# Binding the helical face of archaeal Rpo11

An exposed phenylalanine sits midway along the long final helix of Rpo11, a subunit of archaeal DNA-directed RNA polymerase. It belongs to a strip of nonpolar side chains bordered by acidic ones, and a 92-residue helical minibinder is modelled along that strip. All structures and binding effects here are computed estimates that only experiments could confirm.

Target sequence: MEEGDIKMKVVERNENELRLEIEGEENTLLAPLTSKLLENENVDLATNSMTHSLLGNSILYVKMKKGDALEAVESAATSLASDFEEFGRKYRAAIV

Starting binder: SESELTRLKRVMKNLKEIKELLKEIVEMMKQYYKRLRKLKESGELSEEEEEELRKRSEKLKSLFKAFALRYGLPDEELLEILEELEEELEEN

In silico complex, binder last:
């Protein structure tokens, strides 16, 4: 039994780099997450790609100018969730 | 400092929340267009009311498209849903 809808693991982590592999339906969220990461002035590079594996997993790669890459990803995910909540609220108010 | 696992769990929690929010947004859109179609088919709307609903729907479509484009959402599937909903609305 799977407990989560998202499976995520660290594939590679160095001083200022992080490579996360994400499995499942939420892999479509890597593009918005990447966009949010690129808004961070301490992020040097953020990309996402499909793996070349037959499973079709996705990879999020982050390279930092300074600071911790995983902290940046966590912060970006929190900010993105807030943005989606705000849009949902705006849309719901507009269709009343 | 916080453990790697704890931070990964927070990221996973936020991504799951975002997925649920997107599902809710799409469902709201589907229900709204169904409601509009029923109103138009009822024949109870004046010409002015129909025009106002069309303008509101165009604004809502633009709002969603701008949001989806800004965040690089999987636009092919979302745009197909929007196009189907709009075609059903404009059929009349």
């Amino acid at each position: 039994m799977e407990e989560g809808d998202i499976k995520m693991k660290v594939v590679e982590r160095n001083e200022n780099e992080l490579r996360l592999e994400i499995e499942g339906e939420e892999n479509t969220l890597l593009a918005p997450l990447t966009s949010k990461l690129l808004e961070n002035e301490n992020v040097d590079l953020a990309t996402n790609s499909m793996t070349h594996s037959l499973l079709g997993n996705s990879i999020l790669y982050v390279k930092m100018k300074k600071g911790d890459a995983l902290e940046a990803v966590e912060s970006a995910a929190t900010s993105l969730a807030s943005d989606f909540e705000e849009f949902g609220r705006k849309y719901r108010a507009a269709i009343v | 400092s916080e453990s790697e696992l704890t931070r990964l769990k927070r990221v996973m929690k936020n991504l799951k929340e975002i997925k649920e929010l997107l599902k809710e947004i799409v469902e709201m859109m589907k229900q709204y267009y169904k409601r509009l179609r029923k109103l138009k088919e009822s024949g109870e709307l004046s010409e002015e009311e129909e025009e106002e609903l069309r303008k509101r729907s165009e604004k809502l479509k633009s709002l969603f498209k701008a949001f989806a484009l800004r965040y690089g959402l999987p636009d092919e599937e979302l745009l197909e849903i929007l196009e189907e909903l709009e075609e059903e609305l404009e059929e009349n």

The binder's first helix runs past target M8, L29 and the central phenylalanine, F84, while its second covers target F87 and Y91. Every edit is to the binder. Each design is compared with the baseline, the best sequence so far, and its edits carry forward only if it is superior.

## R7→P and R10→A

R7→P with R10→A leaves the score about level. Both first-helix arginines lose their salt bridges to target E74, though P7 still touches target L70 and A10 rests against E74. These charge pairs appear dispensable.

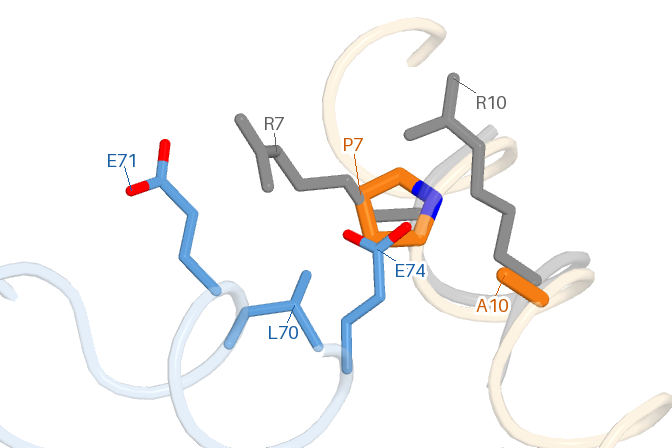
R7→P and R10→A near target L70, E71 and E74, with old side chains gray, new ones orange and target residues blue. In every panel, a dashed line is a polar contact in that particular model; the text follows the consensus of the predictions, so the two can differ.

## R35→I, R56→W and P74→Q

With R35→I, R56→W and P74→Q, the design is far inferior by the score. The arginines, one on each interface helix, hydrogen-bond to the target's terminal backbone at A94, I95 and V96. I35 makes no lasting contact and W56 only grazes that stretch, so the missing bonds may be responsible. In the binder's loop, Q74 loses proline's faint contact with target T28.

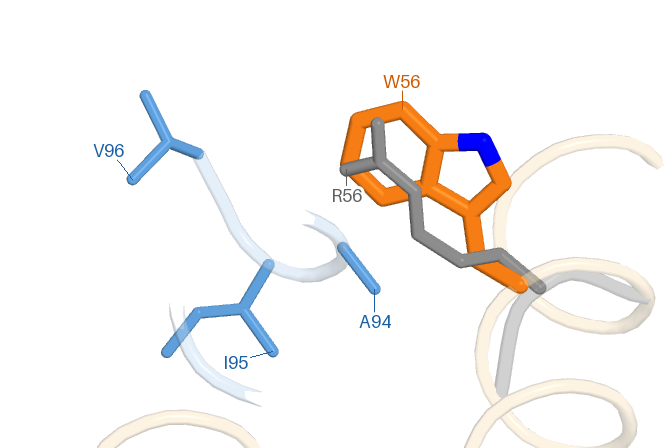
R56→W beside target A94, I95 and V96.

## I18→A and L73→V

The score hardly moves for I18→A and L73→V. In the middle of the first helix, A18 loses target L29 but still reaches L80, A81 and F84. In the loop, V73 lets go of target P32 and F84. Binder L15 gains contact with target L33, which may compensate.

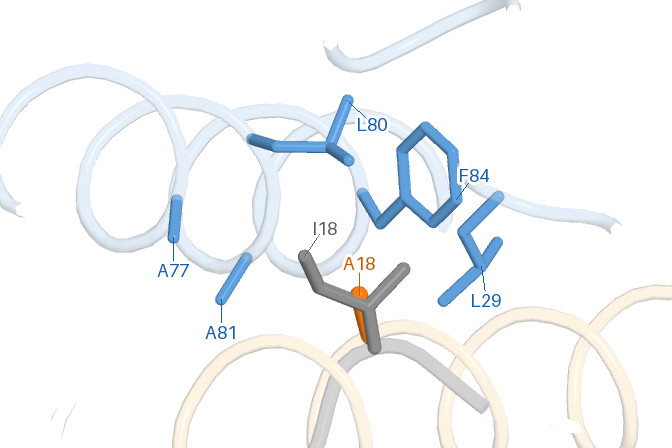
I18→A among target L29, L80, A81 and F84.

## L21→F, R35→M and G72→Y

L21→F, R35→M and G72→Y give a much inferior score. On the first helix, F21 keeps target E85 but loses leucine's packing on F84, and M35 drops the hydrogen bond to the target I95 backbone. Loop residue Y72 finds no steady partner despite its size. Either first-helix loss could matter.

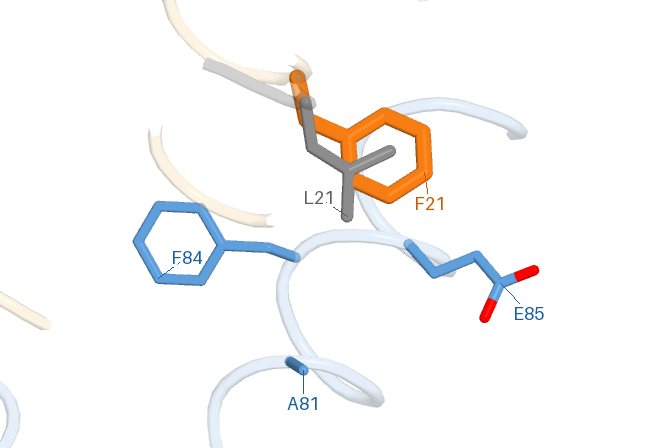
L21→F near target F84 and E85.

## E4→R, Y32→H and R70→M

Combining E4→R, Y32→H and R70→M is inferior by the score. Reversing the charge near the binder's start swaps a salt bridge to target R13 for bridges to E12 and D68. H32 still packs on target I95, while M70 loses both an attraction to target E39 and a repulsion from K36. These mixed changes single out no cause.

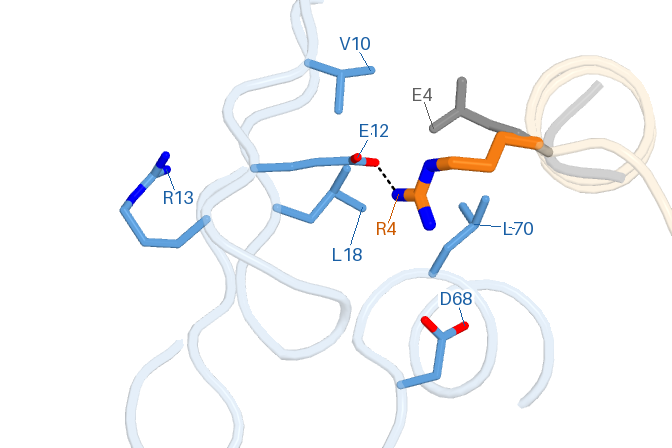
E4→R near target E12, R13 and D68.

## V11→F and F67→D

V11→F and F67→D also score as inferior. The larger F11 reaches target L20, L33 and A77, losing M8 and E74, and the binder shifts. On the second helix, D67 forms polar bonds with target K90 and Y91 but no longer covers F84. The new contacts may not repay the lost aromatic packing and the displacement.

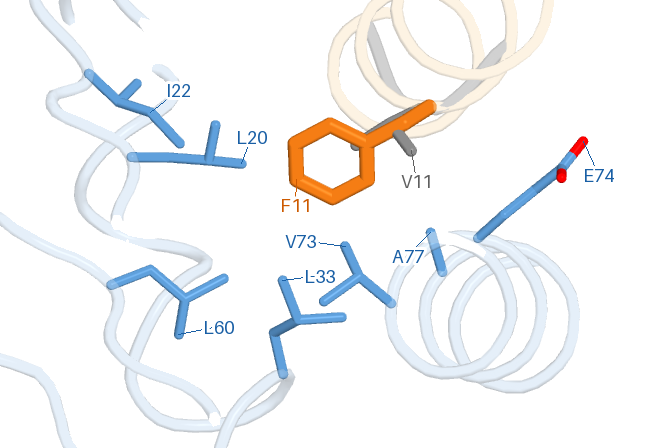
V11→F among target L20, L33, V73 and A77.

## I18→F and L63→I

The pair I18→F and L63→I is far inferior by the score. F18 keeps isoleucine's partners and adds target P32, while second-helix I63 still touches target F87. The contacts do not explain the drop, although a ring could crowd this site.

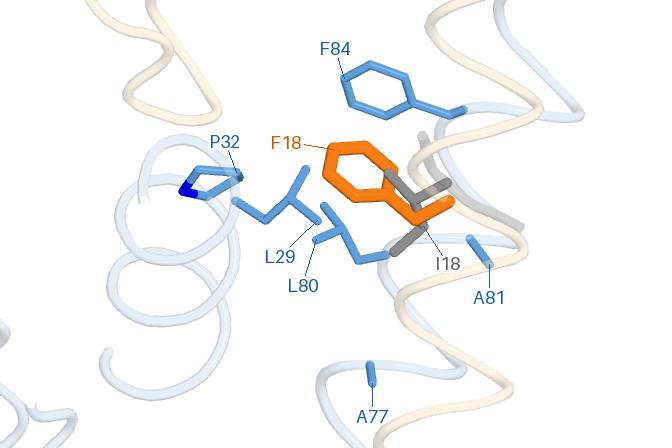
I18→F among target L29, P32, L80 and F84.

## I18→H, M28→F and R56→M

A far inferior score follows I18→H, M28→F and R56→M. The polar H18 leaves target L29, L80 and A81 for the edge at F84 and E85. F28 retains only target I95, losing G88, Y91 and R92, and M56 touches target A94 without arginine's hydrogen bonds. With several anchors disturbed, the binder moves.

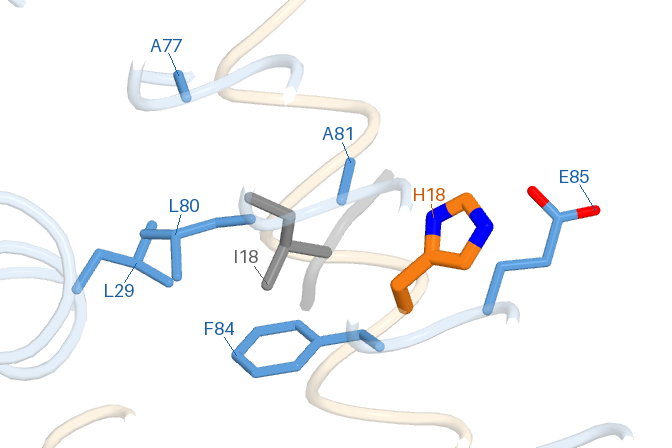
I18→H near target L29, L80, F84 and E85.

## R10→M and L15→E

R10→M with L15→E is greatly inferior by the score, and the binder has no reliable predicted placement. In the baseline, R10 pairs with target E74 and L15 packs on target L29. Since alanine is tolerated at position 10, a charge against that nonpolar surface is the likelier problem.

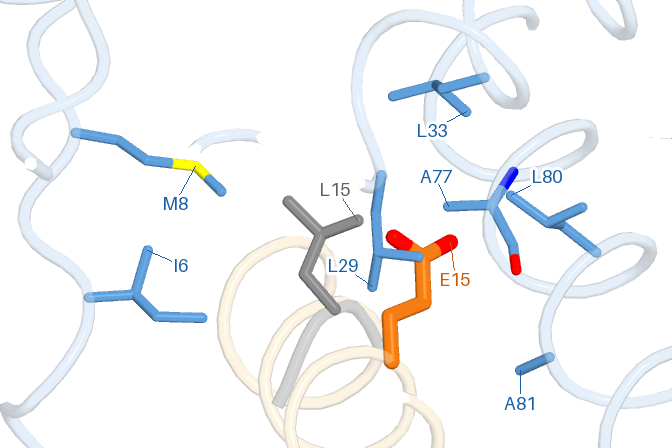
L15→E with target M8, L29 and L33.

## R10→H and E17→Y

R10→H and E17→Y are superior by the score and enter the baseline. H10 replaces the salt bridge to target E74 with a hydrogen bond. Two turns along, E17 sat close to the like charge of target E85, whereas Y17 hydrogen-bonds to it and packs on A81. Turning repulsion into attraction is a plausible explanation, though neither edit is tested alone.

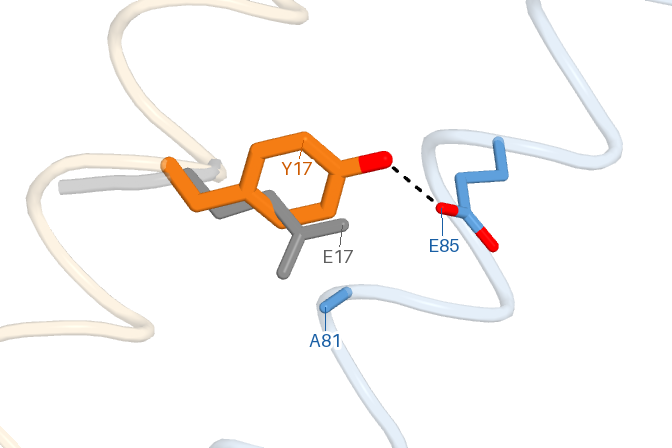
E17→Y beside target A81 and E85.

## L15→Y and K23→S

L15→Y and K23→S score about the same as the new baseline. Y15 adds target M8, L30 and L33 to leucine's contacts and hydrogen-bonds to the E26 backbone. S23 gives up a salt bridge to target E25. The site evidently has room for a ring, and the gains and losses may cancel.

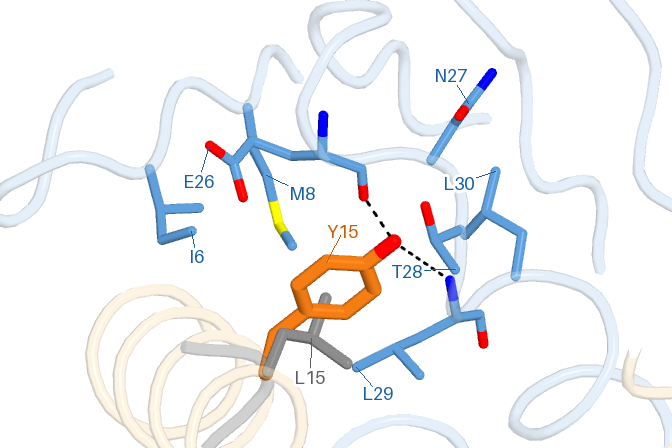
L15→Y among target M8, E26, L29 and L30.

## I18→A and I25→T

I18→A with I25→T makes little difference to the score. A18 retains target A81 and F84 but loses L29 and L80, while T25 keeps target F87 and loses G88. Modest loss of bulk along the first helix again seems tolerable.

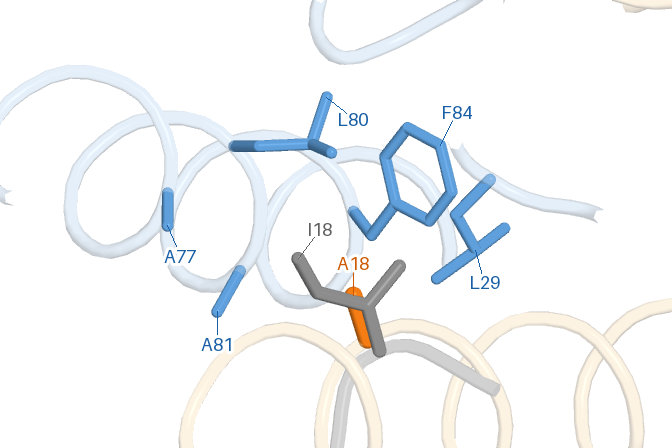
I18→A near target L29, L80, A81 and F84.

## N14→G and L60→K

By the score, N14→G and L60→K are inferior. G14 loses packing on target A77 and a hydrogen bond to T78, and glycine generally destabilizes helices. K60 bonds to the target Y91 backbone but loses A94 and brings charge to a nonpolar patch. Both edits could contribute.

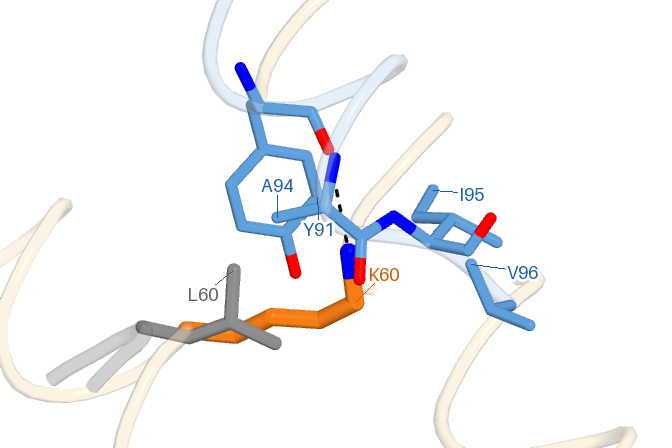
L60→K beside target Y91, A94 and I95.

## H10→F, M29→N and L63→P

H10→F, M29→N and L63→P produce an inferior score. F10 packs on target E74 but cannot hydrogen-bond to it, while N29 gains a bond to target Y91. P63 only brushes target F87, where leucine covered F87, K90 and Y91. Proline may also distort the second helix.

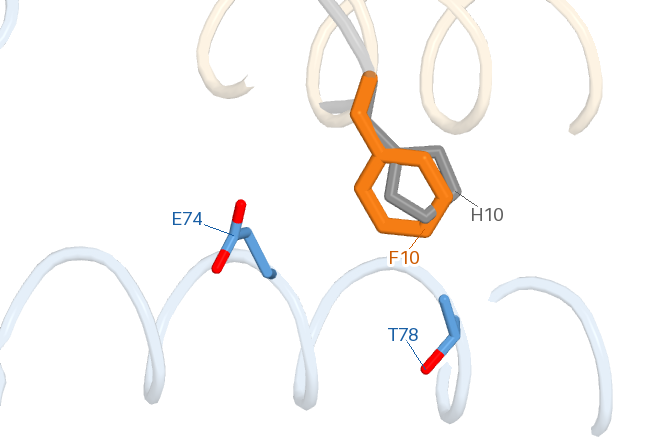
H10→F near target E74 and T78.

## R7→N, L15→R and R56→N

The design carrying R7→N, L15→R and R56→N is far inferior by the score, with no dependable binding arrangement. The edits replace residues that meet target E74, L29 and the V96 backbone, respectively. Position 15 may reject either charge, though the other edits cloud that inference.

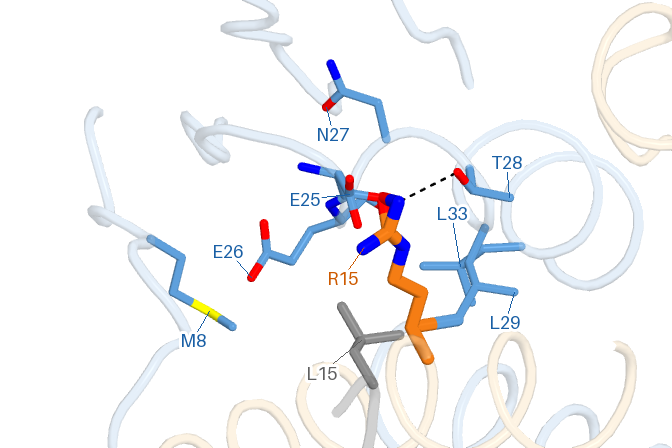
L15→R with target M8, E26, L29 and L33.

## K9→E and L15→M

For K9→E and L15→M, the score is essentially unchanged. E9 loses lysine's contact with target I6. M15 keeps target L29 and trades E26 for M8 and L33, consistent with a site that accepts various large, uncharged side chains.

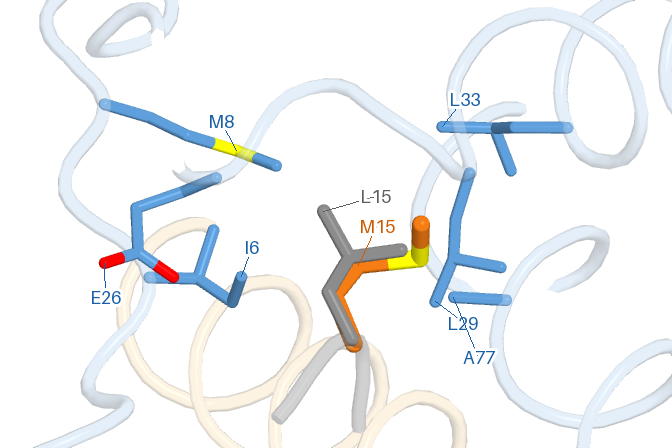
L15→M among target M8, L29 and L33.

## L63→V and Y71→F

L63→V with Y71→F comes out inferior by the score. The shorter V63 reaches only target F87, losing K90 and Y91. At the end of the second helix, F71 lacks the hydroxyl that bonded to target D83 and also loses P32 and F84. Thinner coverage at either position could account for the result.

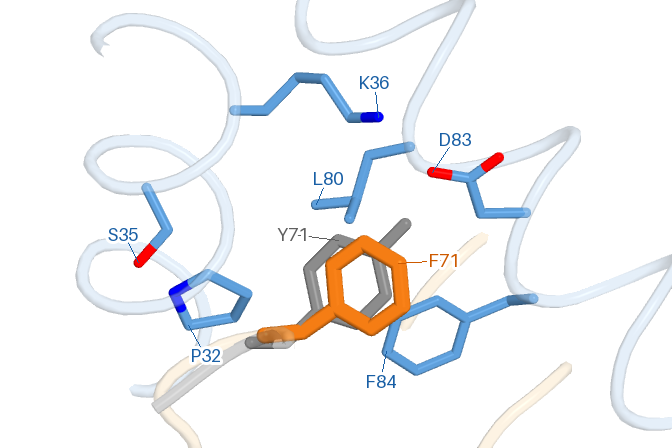
Y71→F near target P32, L80, D83 and F84.

## K9→L, Y17→S and Y32→L

Making K9→L, Y17→S and Y32→L yields a far inferior score. L9 and L32 lose target I6 and I95, respectively. S17 is too short to reproduce tyrosine's packing on target A81 and its bond to E85. The lost tyrosines are the stronger suspects, since an earlier design gave up K9 without harm.

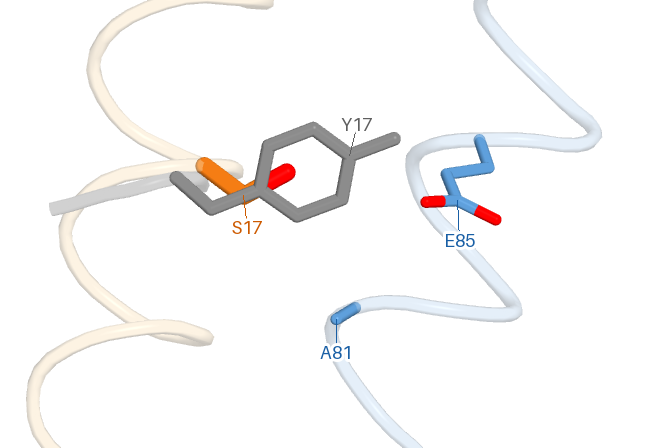
Y17→S beside target A81 and E85.

## M29→T, L63→M and Y71→Q

M29→T, L63→M and Y71→Q prove superior by the score and join the baseline. T29 keeps its packing on target Y91 and adds a hydrogen bond. The flexible M63 covers target F87 and Y91 and trades K90 for A94. Q71 touches only target F84, so tyrosine's bond to D83 is not essential. A better fit around target Y91 may explain the gain, but no edit is isolated.

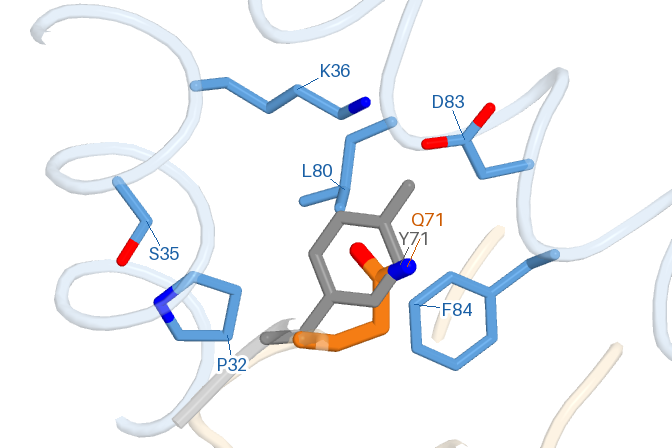
Y71→Q near target P32, L80, D83 and F84.

## The resulting binder

The best design carries R10→H, E17→Y, M29→T, L63→M and Y71→Q. It is far superior to the start by the score, and its interface is predicted with confidence.

Final binder: SESELTRLKHVMKNLKYIKELLKEIVEMTKQYYKRLRKLKESGELSEEEEEELRKRSEKLKSMFKAFALRQGLPDEELLEILEELEEELEEN

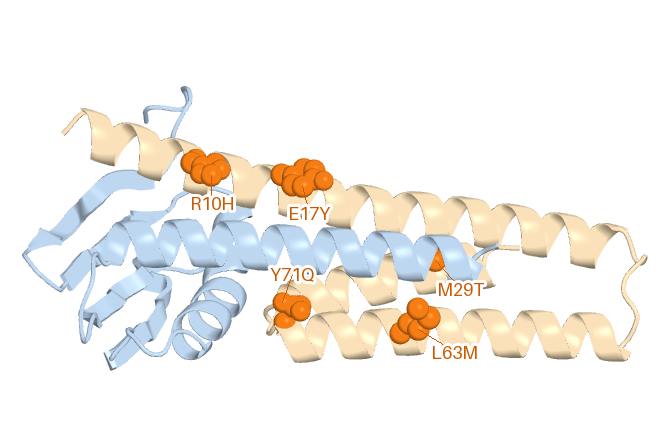
The whole complex, with the target pale blue, the binder pale orange and side chains that differ from the start as orange spheres.

## What Rpo11 wants from a binder

The predictions favor a nonpolar center, with binder L21, L22, F64 and F67 covering target F84 and F87. Binder position 15, against target L29, takes leucine, methionine or tyrosine. Position 18 takes isoleucine or alanine, and position 63 does best with the reach of methionine or leucine.

At the edges, the favored binder residues combine packing with hydrogen bonding: H10 at target E74, N14 at T78, Y17 at E85 and T29 at Y91. The target's terminal stretch is held by binder M28, Y32 and L60, with R56 bonding to its backbone.

The predictions argue against charge at binder positions 15, 60 and 67, rings at 18, proline or beta-branched residues at 63, and replacing R35 or R56. These warnings come from combined edits, so each remains an inference.